The target was the HTH-type transcriptional regulator SinR from Burkholderiaceae.

Target sequence: MAQVCRVLGDNVKALRLVQGLSQEALALEAGLDRTYISQIERGVSNPSVLVLLKIAAVLKAEVSDLFIKKK

Starting nanobody, numbered sequentially like the target: QVQLVESGGGLVQAGGSLRLSCAASGFTFSILGMHWYRQAPGKEREWVAAITISGGSTHYADSVKGRFTISRDNAKNTVYLQMNSLKPEDTAVYYCNVFALSSDGTVTEYWGQGTQVTVSS

Backbone model:
């Protein structure tokens, strides 16, 4: 039922790796703590849309790309 | 207030086609990702297809690739599943699933009630 955090975390991680970024680099570029990026990727955080916009911008993606299940 | 309503299911002969619709109503905020799932009797619910709102990127389960097409009409807040070359194995309840921004500024998951598709041999 409530899979939103897992789908988000999987997509953030996949897109980060495509960009060749460490969690620390993503966090720095997005103006966030690395620990918070780690929590998001592990599927334990459902951040606000404002946080999601910062992350998506660094990942060169739309917020909607973070919420698509591909398998 | 928020509703997803599937329609277009029914009984069809093998080799036939159906078009499912999922109409979204009551959403005042952005719909982000849209999916179709299905559940056959006695089986676990399985993912079928997905479409992003922005890029129009589509994704399909291997079992339906080449036969099913997901699409979206943004003006109608509706997602479609065009199902061609139907097989008895496609018999299932088909569910619409979306992730959408809710009023508290976070993303929430929504499910429809499902629509029955029965494919006879």
């Amino acid at each position: 039922m409530a899979q939103v955090c897992r789908v988000l975390g999987d997509n953030v991680k996949a897109l980060r790796l495509v960009q060749g970024l460490s969690q620390e680099a993503l966090a720095l570029e997005a103006g966030l703590d690395r620990t918070y990026i780690s929590q998001i990727e592990r599927g334990v955080s459902n951040p606000s849309v404002l946080v999601l916009l910062k992350i998506a911008a660094v990942l060169k993606a739309e917020v909607s790309d973070l919420f698509i299940k591909k398998k | 207030q928020v509703q997803l309503v599937e329609s277009g299911g029914g009984l069809v002969q093998a080799g036939g086609s159906l078009r499912l619709s999922c109409a979204a109503s009551g959403f005042t905020f952005s719909i982000l990702g849209m999916h179709w799932y299905r559940q056959a009797p006695g089986k676990e619910r399985e993912w079928v297809a997905a479409i992003t709102i922005s890029g129009g990127s589509t994704h399909y389960a291997d079992s339906v690739k080449g036969r099913f097409t997901i699409s979206r009409d943004n003006a109608k807040n509706t997602v479609y599943l065009q199902m061609n070359s139907l097989k008895p194995e496609d018999t299932a309840v088909y569910y619409c699933n979306v992730f959408a921004l809710s009023s508290d500024g976070t993303v929430t998951e929504y499910w429809g009630q499902g629509t029955q598709v029965t494919v006879s041999s």

All structures here were computed, and so was every verdict on whether a mutation helped or hurt binding; nothing was measured.

The first variant was G33A+S54A. G33 in CDR1 had only grazed target F67 and I68, and S54 in CDR2 had grazed target E62 and S64. Predicted affinity increased greatly, and this variant became the template. A33 rested against target I68, while A54 made no lasting contact. The added methyl at position 33 probably filled a hydrophobic gap, though neither mutation was tried alone.

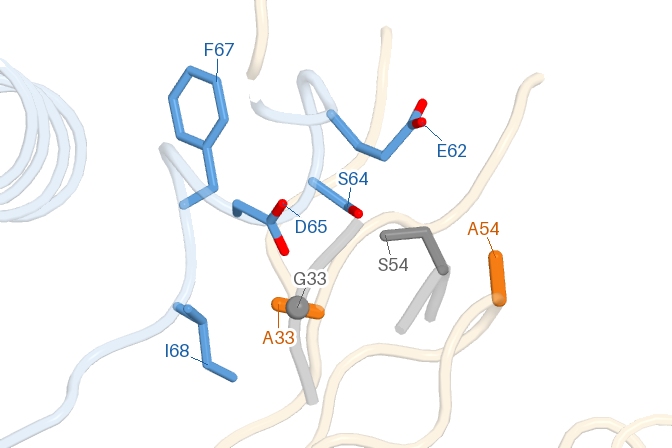
G33A+S54A near target E62, S64, F67 and I68, with old side chains gray, new ones orange and target residues blue. These views use one predicted model apiece and draw its polar contacts as dashes; the text counts only contacts that most of the models share.

I51Y+S57R altered CDR2, where I51 brushed target I68 and S57 had no steady partner. The predicted effect was negative. Y51 still only brushed I68, and R57 just reached target D65. The larger side chains added little contact, but that does not explain the decline.

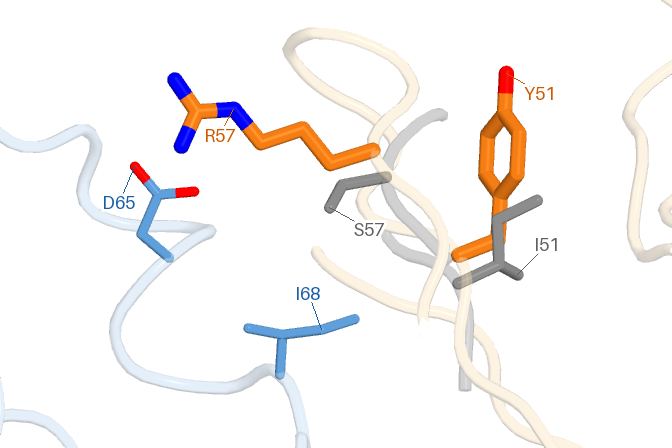
I51Y+S57R beside target D65 and I68.

F99I+L101A changed CDR3, where F99 lay against target Q3, V4, V7 and F67, and L101 against target V49. The pair was predicted to impair binding severely, and no reliable complex emerged. Shrinking both side chains may have left this hydrophobic surface poorly covered.

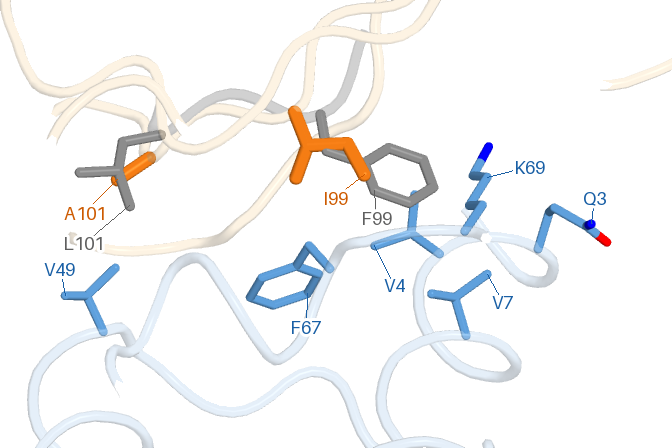
F99I+L101A with target V4, V7, V49 and F67.

A54S+F99M+L101P changed the same two CDR3 contacts and restored serine at position 54, where alanine had no partner. The variant was predicted to bind more tightly and became the template, with A33 retained. S54 hydrogen-bonded to target S64, M99 covered target V4, V7 and F67, and P101 kept the contact with V49. Elsewhere, binder H35 gained a hydrogen bond to the target F67 backbone, and binder E109 settled against V4. Flexible methionine may have fitted the patch better, and proline may have stiffened the loop, but the mutations' shares could not be separated.

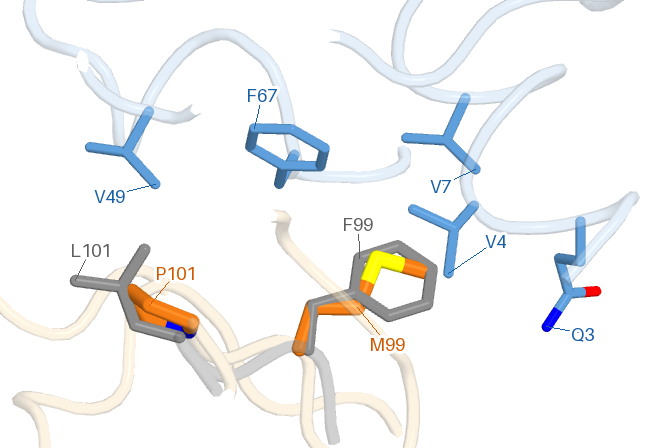
F99M+L101P with target V4, V7, V49 and F67.

In L32P+T52V+T108H, the replaced CDR1 leucine had touched target V63, S64 and F67; T52 in CDR2 had touched target I68, and T108 in CDR3 had skimmed target M1 and V4. Predicted affinity decreased sharply, with no dependable binding mode. Proline may have distorted CDR1 while giving up leucine's reach.

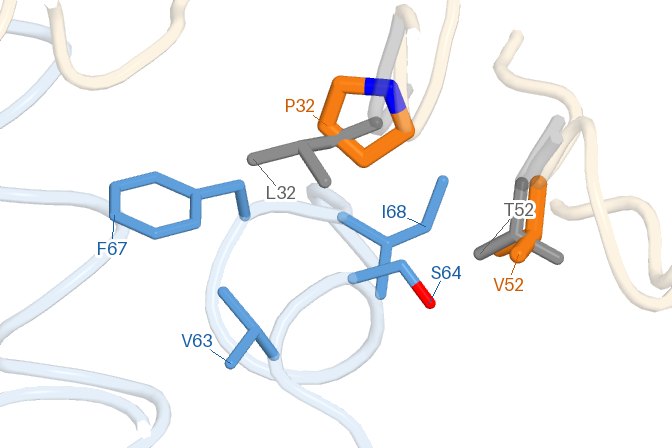
L32P+T52V laid onto the template's pose, near target V63, S64, F67 and I68.

A50P+T52P+N97R replaced two CDR2 residues in contact with target I68, plus a CDR3 asparagine that grazed target Q3. It was predicted to destabilize the complex greatly, and its placement was uncertain. Proline lacks a backbone NH, so two of them could have disrupted the strand facing I68.

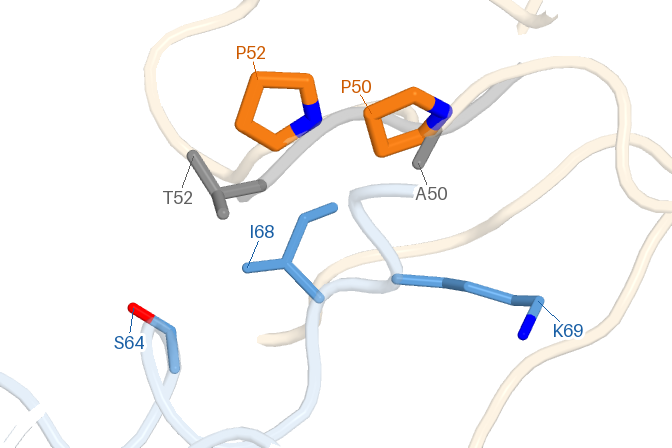
A50P+T52P laid onto the template's pose, near target I68 and K69.

A50D+T106F+E109Y combined another change beside target I68 with two in CDR3. T106 had lightly touched target N46 through V49, and E109 had hydrogen-bonded to target Q3 and leaned on V4. The predicted effect was strongly negative, with no credible pose. A charge against hydrophobic I68 and loss of the glutamate's hydrogen bond were both plausible costs.

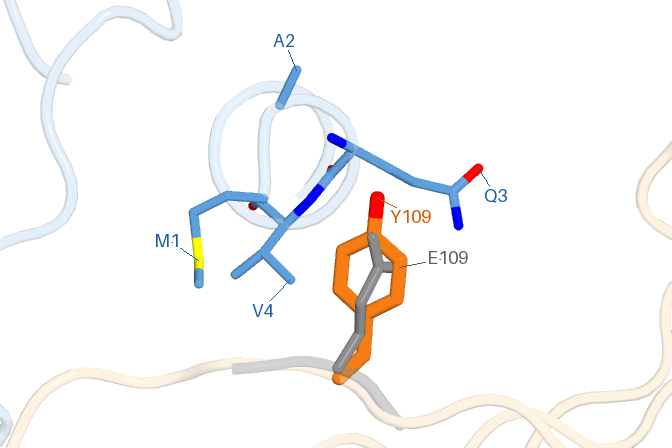
E109Y laid onto the template's pose, near target M1, Q3 and V4.

L32V+A50M+T108E changed the leucine on target V63, S64 and F67, the alanine on I68 and the threonine near M1 and V4. This variant was predicted to bind far more weakly and could not be placed reliably. Valine may have been too short, or methionine too large for the space beside I68.

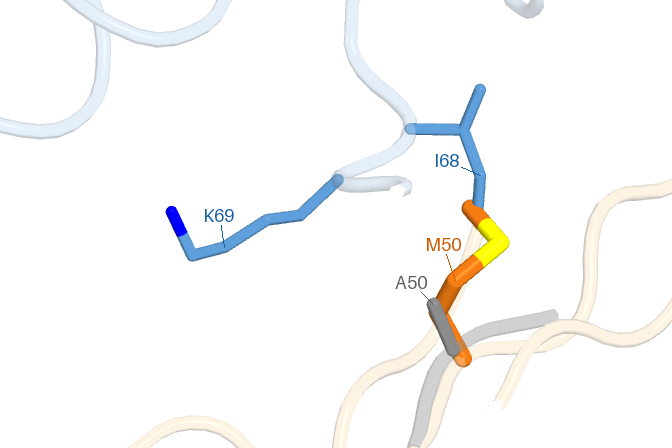
A50M laid onto the template's pose, beside target I68 and K69.

A50H+G105S paired the I68 contact with a CDR3 glycine whose backbone hydrogen-bonded to that of target V49. Predicted affinity fell steeply, leaving no trustworthy complex. Histidine may have crowded I68, and serine may have disfavored a loop shape that glycine adopts easily.

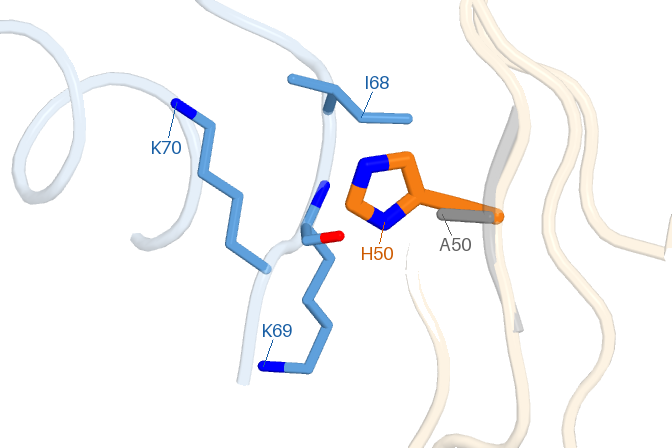
A50H laid onto the template's pose, near target I68, K69 and K70.

P101M+V107M replaced the proline on target V49 and a CDR3 valine that touched target V4 and F67 and made a backbone hydrogen bond to N46. The pair was predicted to impair binding greatly, and the pose was unresolved. Both positions stayed hydrophobic, which suggests that shape mattered too.

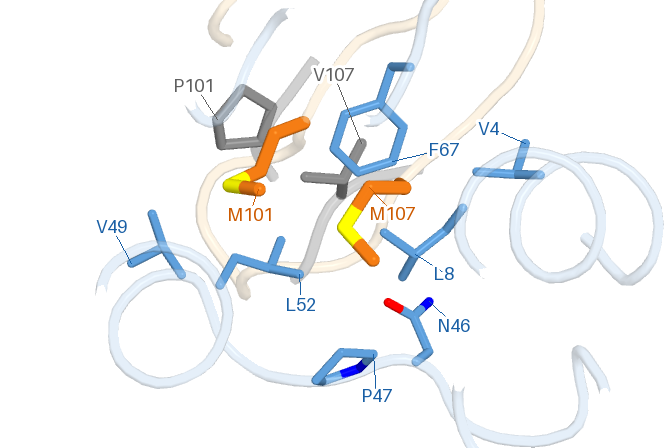
P101M+V107M with target V4, N46, V49 and F67.

N97G+G105A altered the light contact with target Q3 and the glycine bonded to the V49 backbone. The predicted effect was again very negative, without a convincing pose. As with serine, even a small side chain at position 105 may have strained the loop, although N97G could also have contributed.

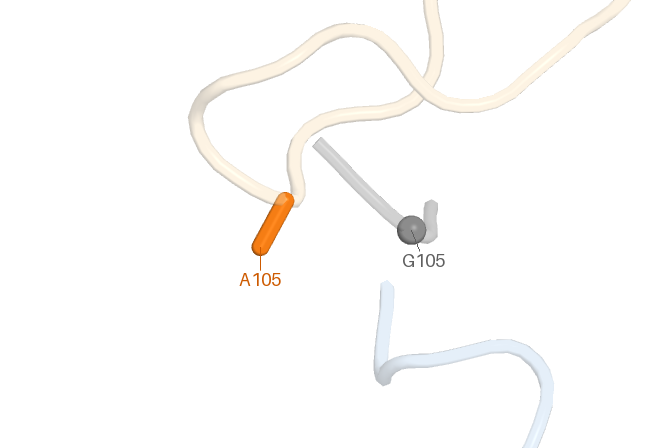
G105A laid onto the template's pose, with no target residue close enough to draw.

S54R+P101N+V107S changed the serine bonded to target S64, the proline on V49 and the valine on V4 and F67. Predicted affinity decreased greatly, and no clear binding mode was found. Polar side chains at 101 and 107 would be poor partners for these nonpolar target residues.

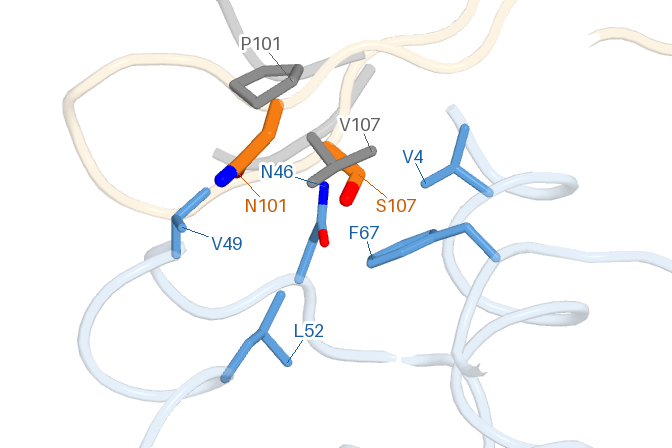
P101N+V107S laid onto the template's pose, near target V4, V49 and F67.

L32H+M99F changed two residues that shared target F67, with L32 also touching V63 and S64, and M99 touching V4 and V7. It was predicted to destabilize the complex severely, and the model gave no firm placement. Phenylalanine had served at 99 in earlier templates, making the polar histidine the likelier cause, though its effect was not isolated.

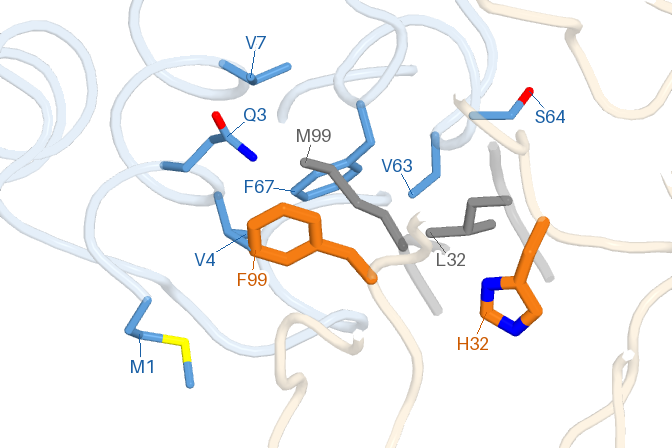
L32H+M99F laid onto the template's pose, near target V4, V7, V63 and F67.

S54K+M99F+T106E replaced the serine bonded to target S64, the methionine on V4, V7 and F67, and the threonine skimming N46 through V49. Much weaker binding was predicted. F99 kept methionine's partners, but K54 only grazed target E62 and S64, and E106 only N46 and P47. Losing the hydrogen bond seemed an incomplete explanation, since an earlier template had done well with alanine at 54; the new charges may have fitted poorly.

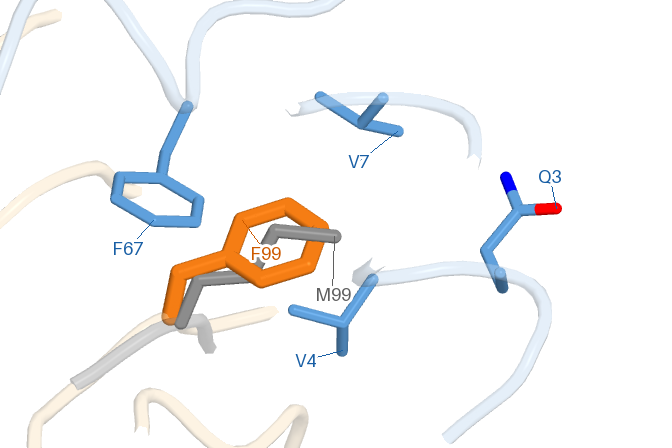
M99F against target V4, V7 and F67.

L32Y+T108G changed the leucine on target V63, S64 and F67 and the threonine near M1 and V4. The predicted effect was strongly negative, and the pose was unreliable. Tyrosine may have been too bulky for leucine's place, while glycine may have loosened CDR3.

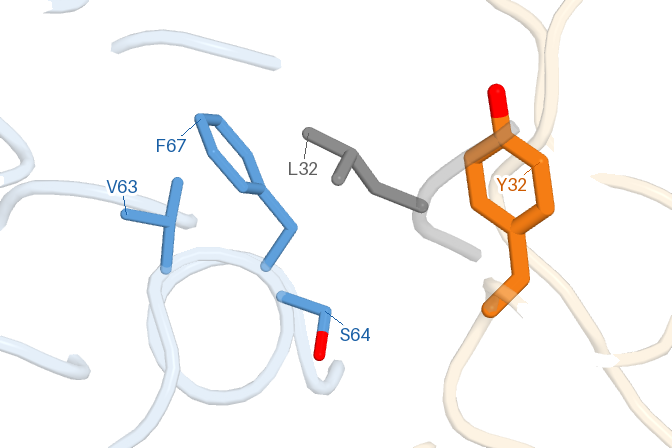
L32Y near target V63, S64 and F67.

L32F+T108S altered the same two contacts. Predicted affinity dropped substantially. F32 merely brushed target S64, and S108 brushed V4. Binder H35 lost its bond to the F67 backbone, H59 left target I68, and E109 left V4. New contacts from binder W47 to the target K69 backbone, and from M99 and E109 to Q3, apparently did not compensate. The ring seemed unable to sit where leucine had, shifting the interface.

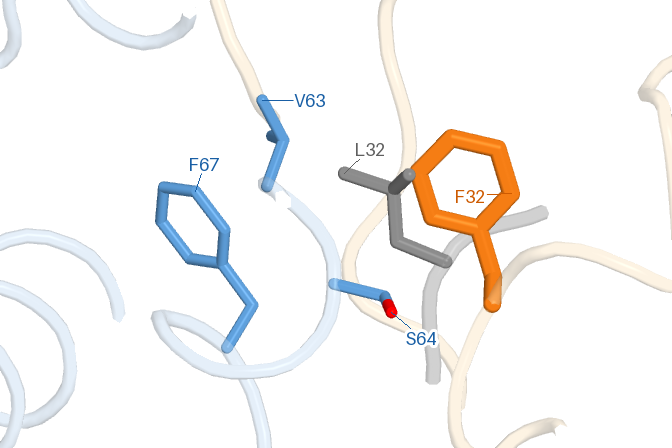
L32F near target V63, S64 and F67.

H35F+P101Y replaced the proline on target V49 and a CDR1 histidine that lay against target K69 and hydrogen-bonded to the backbone of F67 and K69. The variant was predicted to bind much more weakly. F35 touched target I68 and K69, and Y101 still touched V49. Binder Y37 and W47 gained hydrogen bonds to K69, but A33 lost I68 and E109 lost V4. Phenylalanine's ring cannot make histidine's hydrogen bonds, which probably accounted for part of the loss.

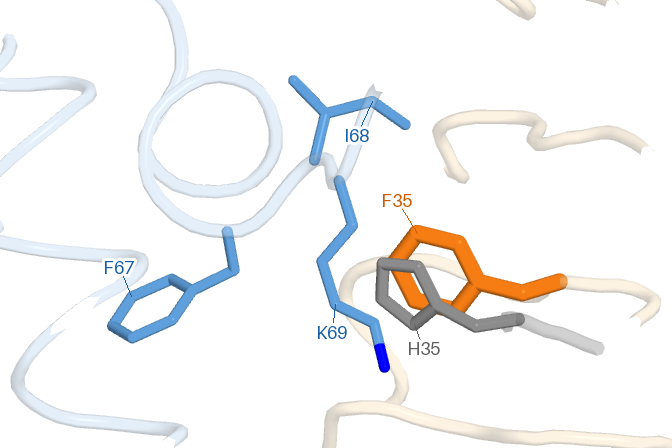
H35F beside target F67, I68 and K69.

L32I+T52L changed the leucine on target V63, S64 and F67 and the threonine on I68. It was predicted to impair binding severely, and no dependable complex was obtained. Isoleucine's different branching, or crowding of I68 by the new leucine, may have spoiled the fit.

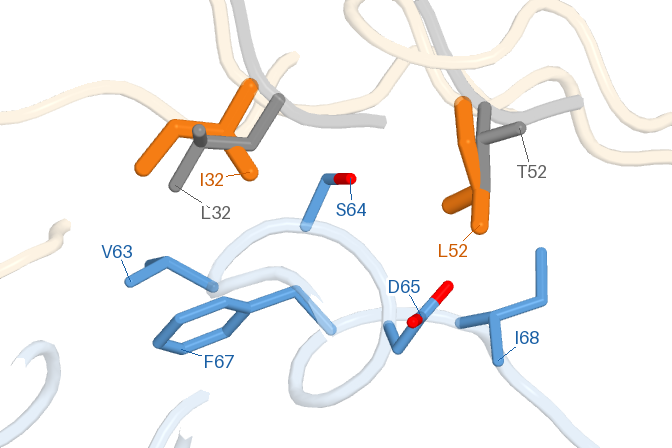
L32I+T52L near target V63, S64, F67 and I68.

The best design overall was the template that arose from A54S+F99M+L101P. It differed from the start by G33A+F99M+L101P and was predicted to bind far more tightly, with a confidently modelled interface.

Final sequence: QVQLVESGGGLVQAGGSLRLSCAASGFTFSILAMHWYRQAPGKEREWVAAITISGGSTHYADSVKGRFTISRDNAKNTVYLQMNSLKPEDTAVYYCNVMAPSSDGTVTEYWGQGTQVTVSS

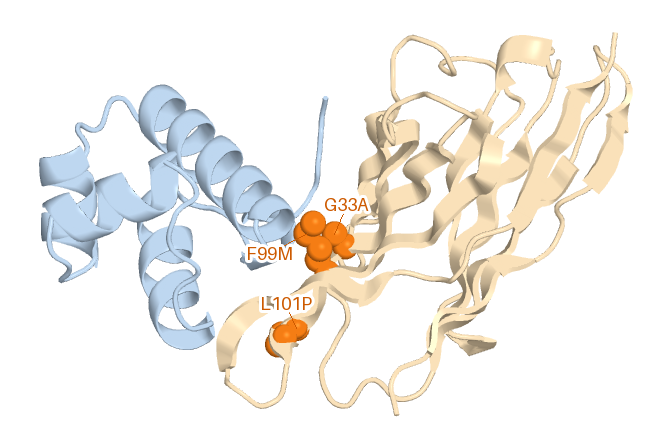
The final complex, with the target pale blue, the binder pale orange and side chains that differ from the start as orange spheres.

The predictions favor a binder that covers SinR's hydrophobic residues with closely fitting side chains. Target V4, V7 and F67 suit methionine at binder position 99, with valine at 107 sharing V4 and F67. Target V49 suits proline at 101, or the original leucine, and V63 and F67 suit leucine at 32. Target I68 is best met by small residues: A33, A50 and T52. Hydrogen bonds complete the modelled interface, from binder H35 to the F67 and K69 backbone, G105 to the V49 backbone, V107 to N46, S54 to S64, and Y37 and E109 to Q3. Binder W47 and H59 lie along the target's C-terminal tail.

The predictions argue against replacing L32, even with similar residues, and against bulk, charge or proline at 50, any side chain at 105, polar residues at 101 and 107, and loss of the hydrogen-bonding ring at 35. Every variant carried several mutations, so these preferences for individual positions remain inferences.